The target is a DUF86 domain-containing protein from Actinomycetes.

Target sequence: MTSADLLAGLVRALDHLAELTALGRERFDADVLVRLAVERLWITAGNYAGAYRVAAGVEAGTEPWSELYGYRNVLAHMLPEEISDDRVWFETVERAQRLRDELPDYP

Starting nanobody, numbered sequentially along the chain: QVQLVESGGGLVQAGDSLRLSCAASGLTPSIRALGWFRQAPGREREFVASILWSGKARYGTDSVKGRFAISRDNAKNTMYLQMNSLKPEDTAVYYCAAGRRKNLEKGVDYWGQGTQVTVSS

Here is the predicted structure of the unmutated complex.
Amino acid sequence: MTSADLLAGLVRALDHLAELTALGRERFDADVLVRLAVERLWITAGNYAGAYRVAAGVEAGTEPWSELYGYRNVLAHMLPEEISDDRVWFETVERAQRLRDELPDYP
Amino acid sequence: QVQLVESGGGLVQAGDSLRLSCAASGLTPSIRALGWFRQAPGREREFVASILWSGKARYGTDSVKGRFAISRDNAKNTMYLQMNSLKPEDTAVYYCAAGRRKNLEKGVDYWGQGTQVTVSS
């Protein structure tokens, strides 16, 4: 995959996260499938961010790639009982579209 | 295909307010910014405002800053320009714009057809 393809995949994952939070907090609280989708999409976004960093030759530790991959690691390794739904909601609402804006422009 | 359709233009008096709408369809992940430009007769098209997906906004001149407000409604895929305290010098065709760059002033990739705003004394 090209770096442009990886960037498109990352943006798509972030856009889906925003779509899920647009369903509202009550839906998020009531529907475990929505919560699982949000968690999976963050892992997907982090996977794309990690792949992009390598493909584009970006130095390790560079933001926003480090933050995206780090959050992927946190979610991928936590037991369900360890995941705070309130914190996942807050992070998604505050960060998904802001991180979208921090990504580089397409070539 | 990306399509941008403006609405809400018209004839108003100085001091009035007007809200422009831009219905956007076909947006791809490559589109990074939406915005408004305007063109008065005999003048070059000028940047008015832009907005990123986060809601972060940029404004062109000091004369529009504080009077105009750009916003997005994610659920409707619609962008707005609230124009307050309108002046005759705001008379122009207003264009919705979309770009693959976060800074629309560096390049616009898609234009709407435009909507006329006329501010009489």
């Amino acid at each position: 995959m090209t770096s442009a393809d990886l960037l498109a995949g990352l943006v798509r994952a972030l856009d889906h996260l925003a779509e899920l939070t647009a369903l509202g907090r009550e839906r998020f609280d009531a529907d475990v499938l929505v919560r699982l989708a949000v968690e999976r999409l963050w892992i997907t976004a982090g996977n794309y961010a990690g792949a992009y960093r390598v493909a584009a030759g970006v130095e390790a530790g560079t933001e926003p790639w480090s933050e995206l991959y780090g959050y992927r690691n946190v979610l991928a390794h936590m037991l369900p009982e360890e995941i705070s739904d309130d914190r996942v909601w807050f992070e998604t609402v505050e960060r998904a579209q802001r991180l979208r804006d921090e990504l580089p422009d397409y070539p | 295909q990306v399509q941008l359709v403006e609405s809400g233009g018209g004839l108003v008096q100085a001091g009035d307010s007007l809200r422009l709408s831009c219905a956007a369809s076909g947006l791809t992940p490559s589109i990074r910014a939406l915005g408004w430009f305007r063109q008065a007769p005999g003048r070059e098209r000028e940047f008015v405002a832009s907005i990123l997906w986060s809601g972060k906004a940029r404004y062109g001149t000091d004369s529009v800053k504080g009077r105009f407000a750009i916003s997005r409604d994610n659920a409707k895929n619609t962008m707005y320009l609230q124009m307050n305290s309108l002046k005759p010098e705001d008379t122009a065709v207003y264009y919705c714009a979309a770009g693959r760059r976060k800074n629309l002033e560096k390049g616009v990739d898609y234009w709407g057809q435009g909507t006329q705003v006329t501010v009489s004394s």

Every structure and effect described here is a computed prediction, and none rests on a binding measurement.

## Step 1: S54T and K102R

In the binder's CDR2, S54 lies against target R98 and hydrogen-bonds to D101 through both side chain and backbone. In CDR3, K102 bonds to the backbone of target D101 and L103, while its own backbone bonds to D105. Together, S54T and K102R are predicted to diminish binding sharply.

The variant has no reliable pose. Both substitutions are conservative but add bulk, which closely fitted hydrogen bonds may not tolerate. The starting design remains the template, the best design so far, on which the next substitutions are made.

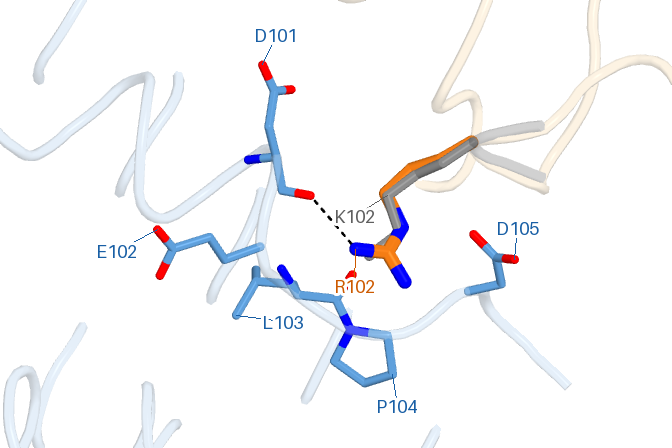
K102R beside target residues D101 to D105, with the old side chain gray, the new one orange and the target blue. Only one of the repeated predictions is pictured each time, with dashes for its possible hydrogen bonds; the text counts only contacts that most of the models share.

## Step 2: P29S and R32L

Both substitutions fall in CDR1. P29 touches target V11, while R32 hydrogen-bonds to the backbone of target R100, L103 and P104 and rests against L103 and Y106. The pair is expected to hurt badly, and the template stays.

No dependable complex emerges. Arginine can donate hydrogen bonds to several carbonyls exposed where a target helix ends. Leucine's side chain cannot, though P29S may also contribute.

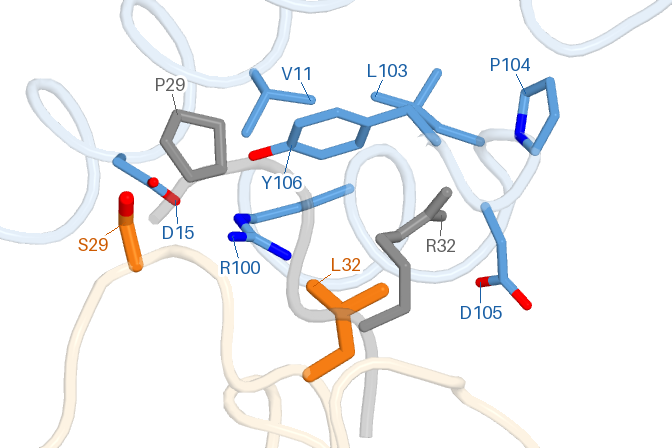
R32L and P29S near target V11, R100, L103, P104 and Y106.

## Step 3: T28V and P29L

Binder T28 only grazes target R100, and P29 sits on target V11. Introducing T28V and P29L is predicted to diminish binding greatly, so neither is kept.

The new contacts cannot be assigned with confidence. Losing a hydroxyl and exchanging a rigid proline for a longer side chain may reshape CDR1.

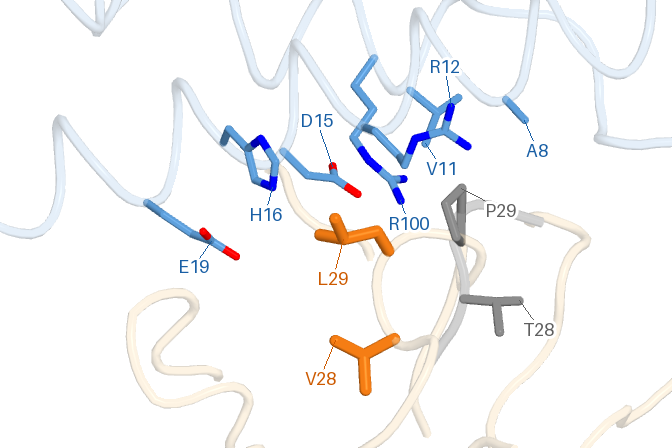
P29L and T28V with target V11, R12, D15 and R100.

## Step 4: R32Y and R100Y

Two binder arginines become tyrosines. R32 holds the target backbone at the helix end, whereas the binder's R100, in CDR3, merely brushes target D105, Y106 and P107. The substitutions are expected to hurt severely and are dropped.

The binder's placement becomes uncertain. A single hydroxyl on a stiff ring probably cannot replace the several hydrogen bonds of R32, although the two substitutions are not tested apart.

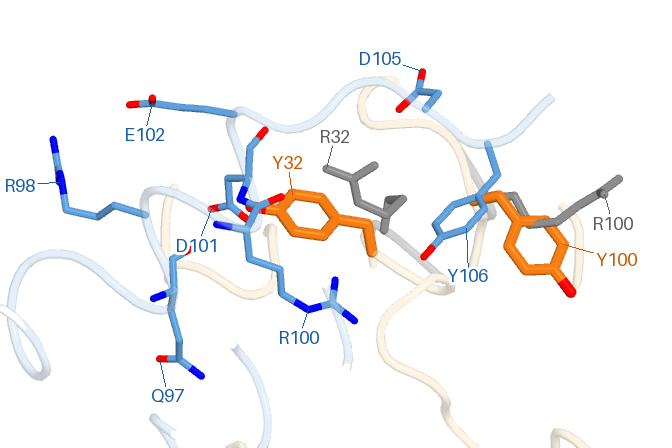
R32Y and R100Y laid onto the template's pose, near target R100, D101, D105 and Y106.

## Step 5: R32F and S54R

R32F replaces the same backbone-binding arginine, and S54R replaces the serine that bonds to target D101. Predicted binding diminishes steeply, leaving the template unchanged.

There is no trustworthy pose. An arginine near acidic D101 looks attractive, but it may not fit where serine does. The phenyl ring at binder position 32, meanwhile, has no hydrogen-bond donor to offer.

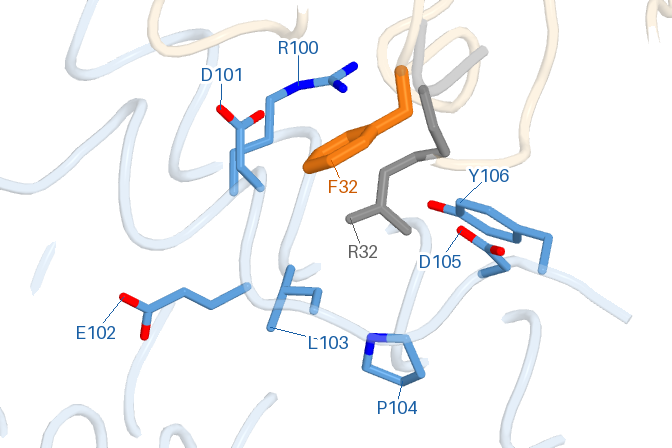
R32F superimposed on the template's pose, beside target residues R100 to Y106.

## Step 6: I31R and W53Y

Binder I31 bonds through its backbone to target R100. W53 lies against that same arginine and makes a backbone hydrogen bond to target D101. I31R with W53Y is expected to hurt, and both are set aside.

The complex is too uncertain to give contacts. Plausibly, the added positive charge is unwelcome near target R100, or tyrosine covers that residue less well than tryptophan.

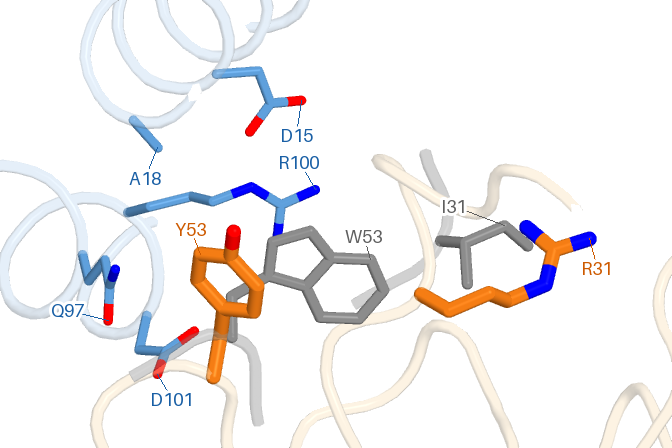
W53Y and I31R near target D15, Q97, R100 and D101.

## Step 7: P29G and S54G

These substitutions remove the proline that touches target V11 and the serine side chain that meets target R98 and D101. They are predicted to boost binding, and both enter the template.

G29 gives up V11 but gains a backbone hydrogen bond to target Y106. G54 keeps only its backbone bond to D101. Glycine's conformational freedom may let the loops settle better, outweighing the lost side-chain contacts, but neither substitution can be credited alone.

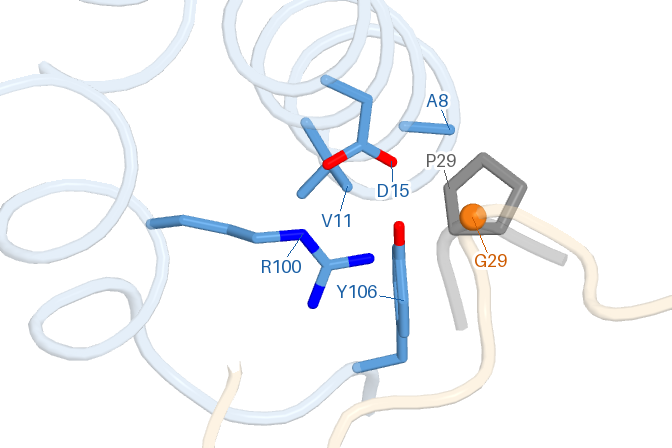
P29G among target A8, V11, D15, R100 and Y106.

## Step 8: L52G and W53Y

In the new template, L52 rests on target D101, and W53 covers target Q97 and R100 while its backbone bonds to D101. L52G and W53Y are expected to hurt greatly and are not retained.

No convincing pose is found. Shrinking two neighbouring side chains probably removes much of the surface that CDR2 presents to the target helix.

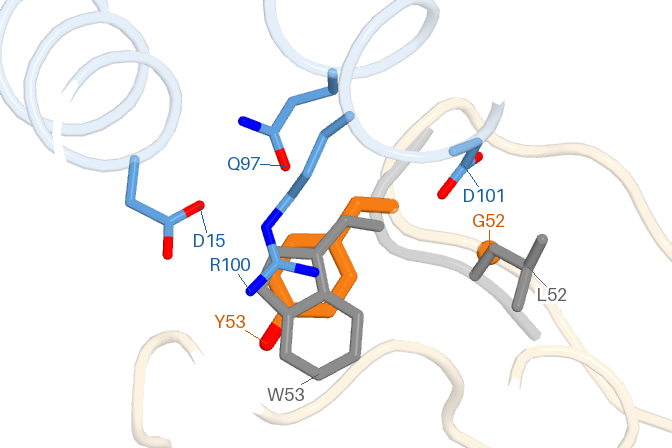
W53Y and L52G facing target D15, Q97, R100 and D101.

## Step 9: L52D and K102A

Binder L52 contacts target D101, while K102 bonds to target D101, L103 and D105 and also leans on D105. With L52D and K102A, binding is predicted to diminish markedly. The template stands.

The binding mode is unresolved, but the chemistry suggests two costs. Aspartate brings negative charge next to D101, and alanine lacks the amino group that reaches the target backbone.

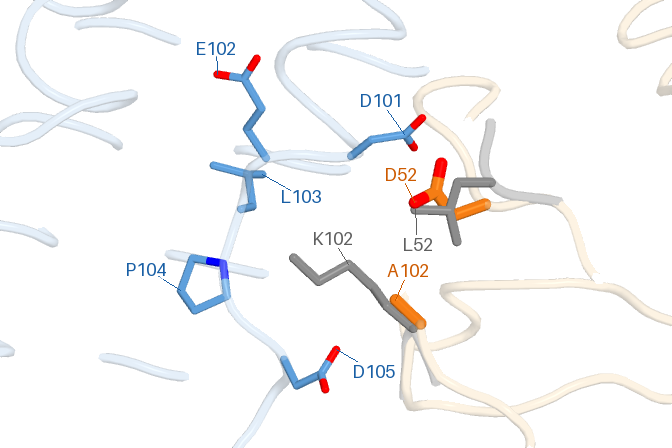
K102A and L52D laid onto the template's pose, with target residues D101 to D105.

## Step 10: G29Y and K106E

G29 contributes a backbone hydrogen bond to target Y106, and the binder's K106 has no lasting contact with the target. G29Y and K106E are predicted to boost binding strongly, making this variant the template.

Y29 keeps the backbone bond and lays its ring against target V11 and R12, on a second helix. E106 comes near the like-charged target D105, and binder R32 stops packing against L103. The added aromatic surface seems the likelier source of the gain, though it is not tested alone.

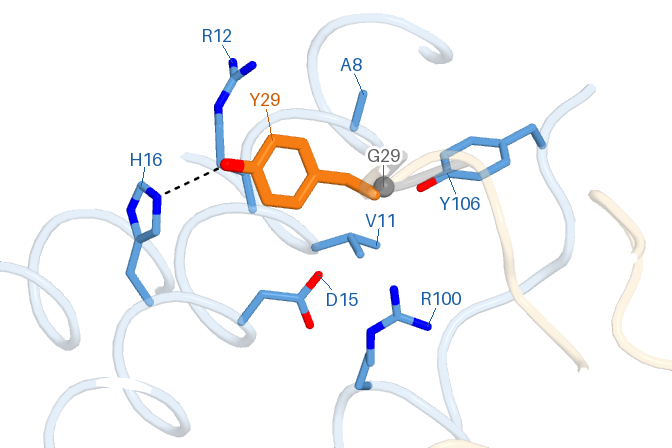
G29Y beside target A8, V11, R12 and Y106.

## Step 11: T28S and G107S

Binder T28 makes only glancing contact with target R100, and G107 in CDR3 has no stable partner on the target. T28S with G107S is expected to help, and both are carried forward.

S28 lightly touches target D15 and R100, while S107 still makes no steady contact. Binder E106 is no longer close to target D105, so a small loop adjustment may relieve repulsion. The direct contacts otherwise do little to explain the gain.

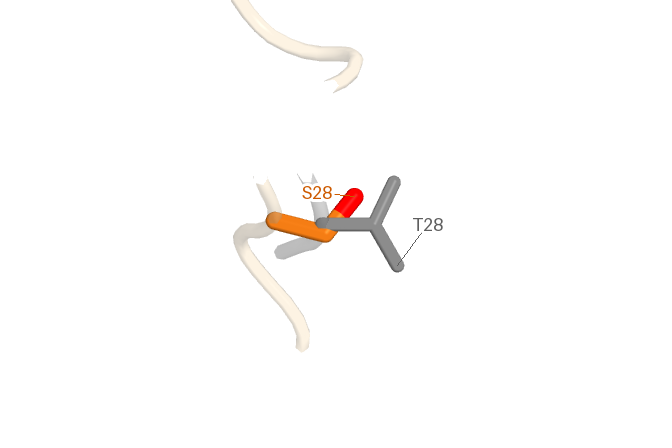
T28S, with no target residue close enough to be drawn.

## Step 12: I31F and W53K

I31 bonds to target R100 through its backbone, and W53 spreads over target Q97 and R100. The combination of I31F and W53K is predicted to diminish binding, so the template is unchanged.

Both positions keep their backbone bonds. K53 lies along target D15, Q97 and R100 and forms a salt bridge with D15, but its charge also sits near R100. Elsewhere, binder R32 gains a salt bridge to target D105 and trades packing on Y106 for L103. Binder Y29 gains a backbone bond to target R100 but leaves V11, and framework N74 loses its hydrogen bond to target Q97. The new salt bridges apparently do not repay the disturbed fit.

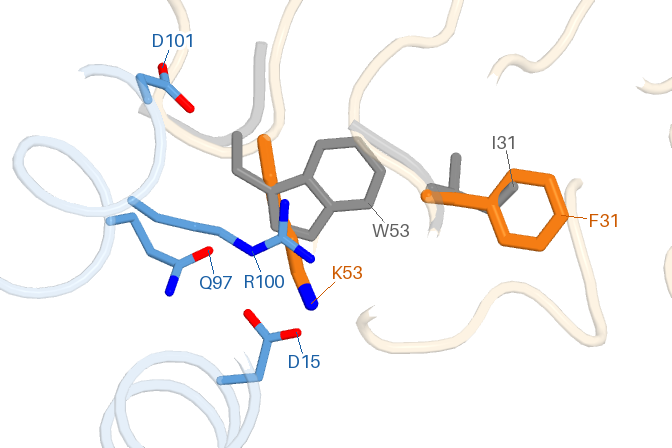
W53K and I31F with target D15, Q97, R100 and D101.

## Step 13: W53Y and G54Y

Binder W53 and G54 both make backbone bonds to target D101, with the tryptophan ring over Q97 and R100. Putting tyrosine at both positions is expected to hurt severely, and the variant is discarded.

It cannot be placed reliably on the target. A ring at position 54 may crowd the backbone away from D101. W53Y is also suspect, since every variant carrying it fares worse, though it never appears alone.

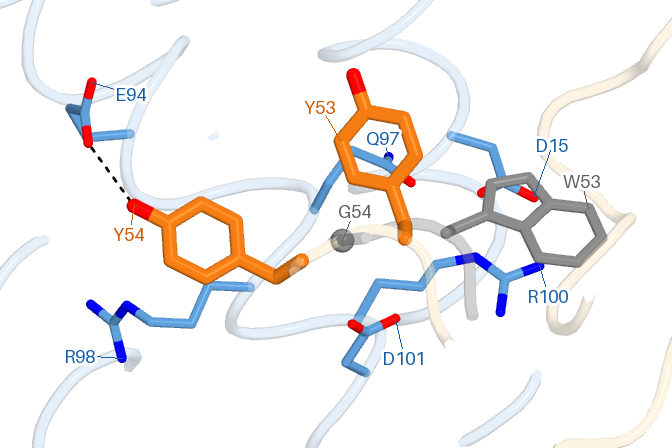
W53Y and G54Y near target Q97, R98, R100 and D101.

## Step 14: Y29F and S30Y

In the current template, Y29 lies on target A8, V11 and R12 and bonds through its backbone to Y106, which S30 just skims. Y29F and S30Y are predicted to diminish binding greatly, and neither is adopted.

F29 keeps the helix contacts, and both new rings press against target Y106. However, the backbone bond from position 29 switches to target R100, and binder N74 loses Q97. The bulk of Y30 may displace CDR1, or the Y29 hydroxyl may matter in a way the contacts do not show. More packing need not mean better predicted binding.

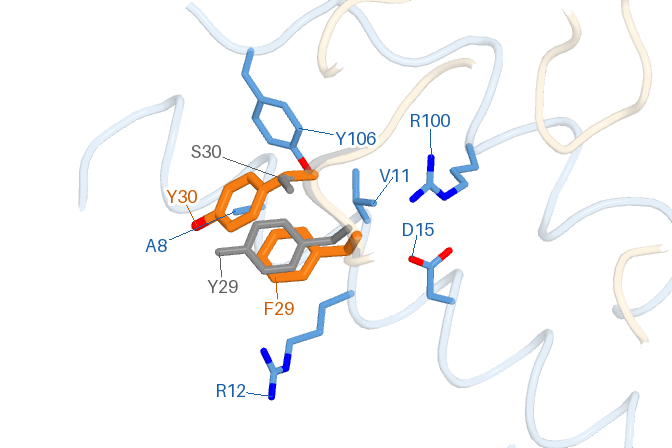
Y29F and S30Y among target A8, V11, R12, R100 and Y106.

## Step 15: R32S and R101P

Binder R32 bonds to the target backbone and rests on Y106, while binder R101 lies against target D105. R32S together with R101P is expected to hurt badly. The template stays.

No credible pose results. Serine is probably too short to bridge the carbonyls that arginine reaches, and proline may distort CDR3 just before K102.

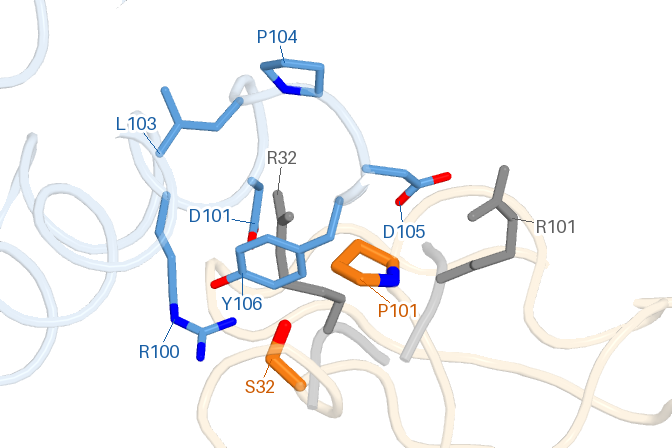
R32S and R101P superimposed on the template's pose, near target R100, L103, P104, D105 and Y106.

## Step 16: S28T and R100L

S28T restores threonine at a position that grazes target D15 and R100. R100L replaces the binder arginine that brushes target D105 and Y106. Binding is predicted to diminish sharply, and both are rejected.

T28 retains only a light touch on target R100, and L100 on D105. As in step 12, binder Y29 gains a backbone bond to target R100, R32 gains a salt bridge to D105 but leaves Y106, and N74 loses Q97. The substituted residues' own contacts hardly explain so large an effect, which may instead reflect how they support the loops.

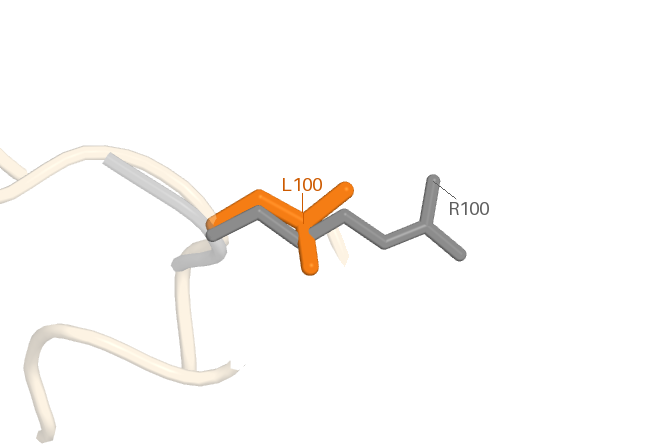
Binder R100L, with no target residue near enough to be shown.

## Step 17: L52R and G54Q

Binder L52 meets target D101 with its side chain, and G54 does so with its backbone. L52R and G54Q are expected to hurt greatly, so neither joins the template.

The pose is again uncertain. Although arginine could in principle pair with D101, two long polar side chains may not fit where CDR2 runs so close to the helix.

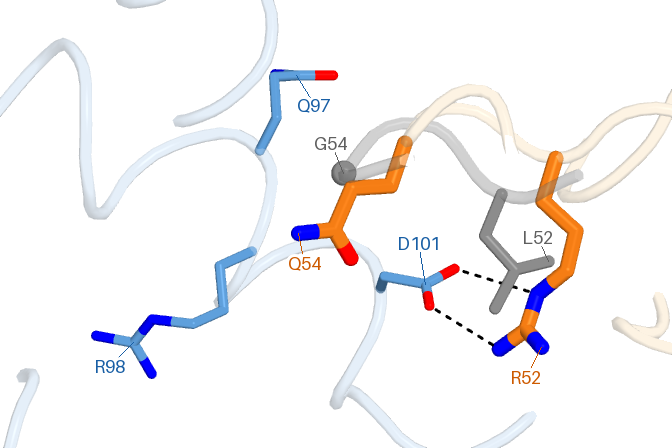
G54Q and L52R beside target Q97, R98 and D101.

## The resulting design

The best design is the template from step 11. It carries T28S, P29Y, S54G, K106E and G107S, which together are predicted to boost binding greatly over the start.

Final sequence: QVQLVESGGGLVQAGDSLRLSCAASGLSYSIRALGWFRQAPGREREFVASILWGGKARYGTDSVKGRFAISRDNAKNTMYLQMNSLKPEDTAVYYCAAGRRKNLEESVDYWGQGTQVTVSS

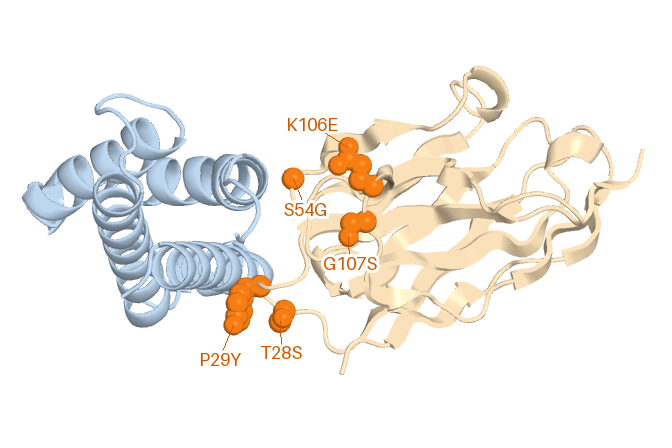
The whole final complex, with the target pale blue, the binder pale orange and side chains that differ from the start as orange spheres.

The predictions favor a binder that grips the end of the target helix and the following loop, from Q97 to Y106, largely through hydrogen bonds involving backbone atoms. Binder R32 and K102 supply long side chains that donate to exposed carbonyls, and R101 lies against target D105. In CDR2, the preferred pattern is hydrophobic L52, the broad ring of W53 and glycine at 54, with the last two bonding to target D101 through their backbones. Tyrosine at binder position 29 extends the interface onto target A8, V11 and R12, with small serines on either side.

The predictions disfavor variants that replace R32, L52, W53 or K102, put anything larger than serine at 54, or add a ring at 30. Replacing binder I31 or R100, or losing the bond from N74 to target Q97, also accompanies weaker predicted binding, even when new salt bridges appear. Because substitutions always come in pairs here, these preferences for single positions remain inferences.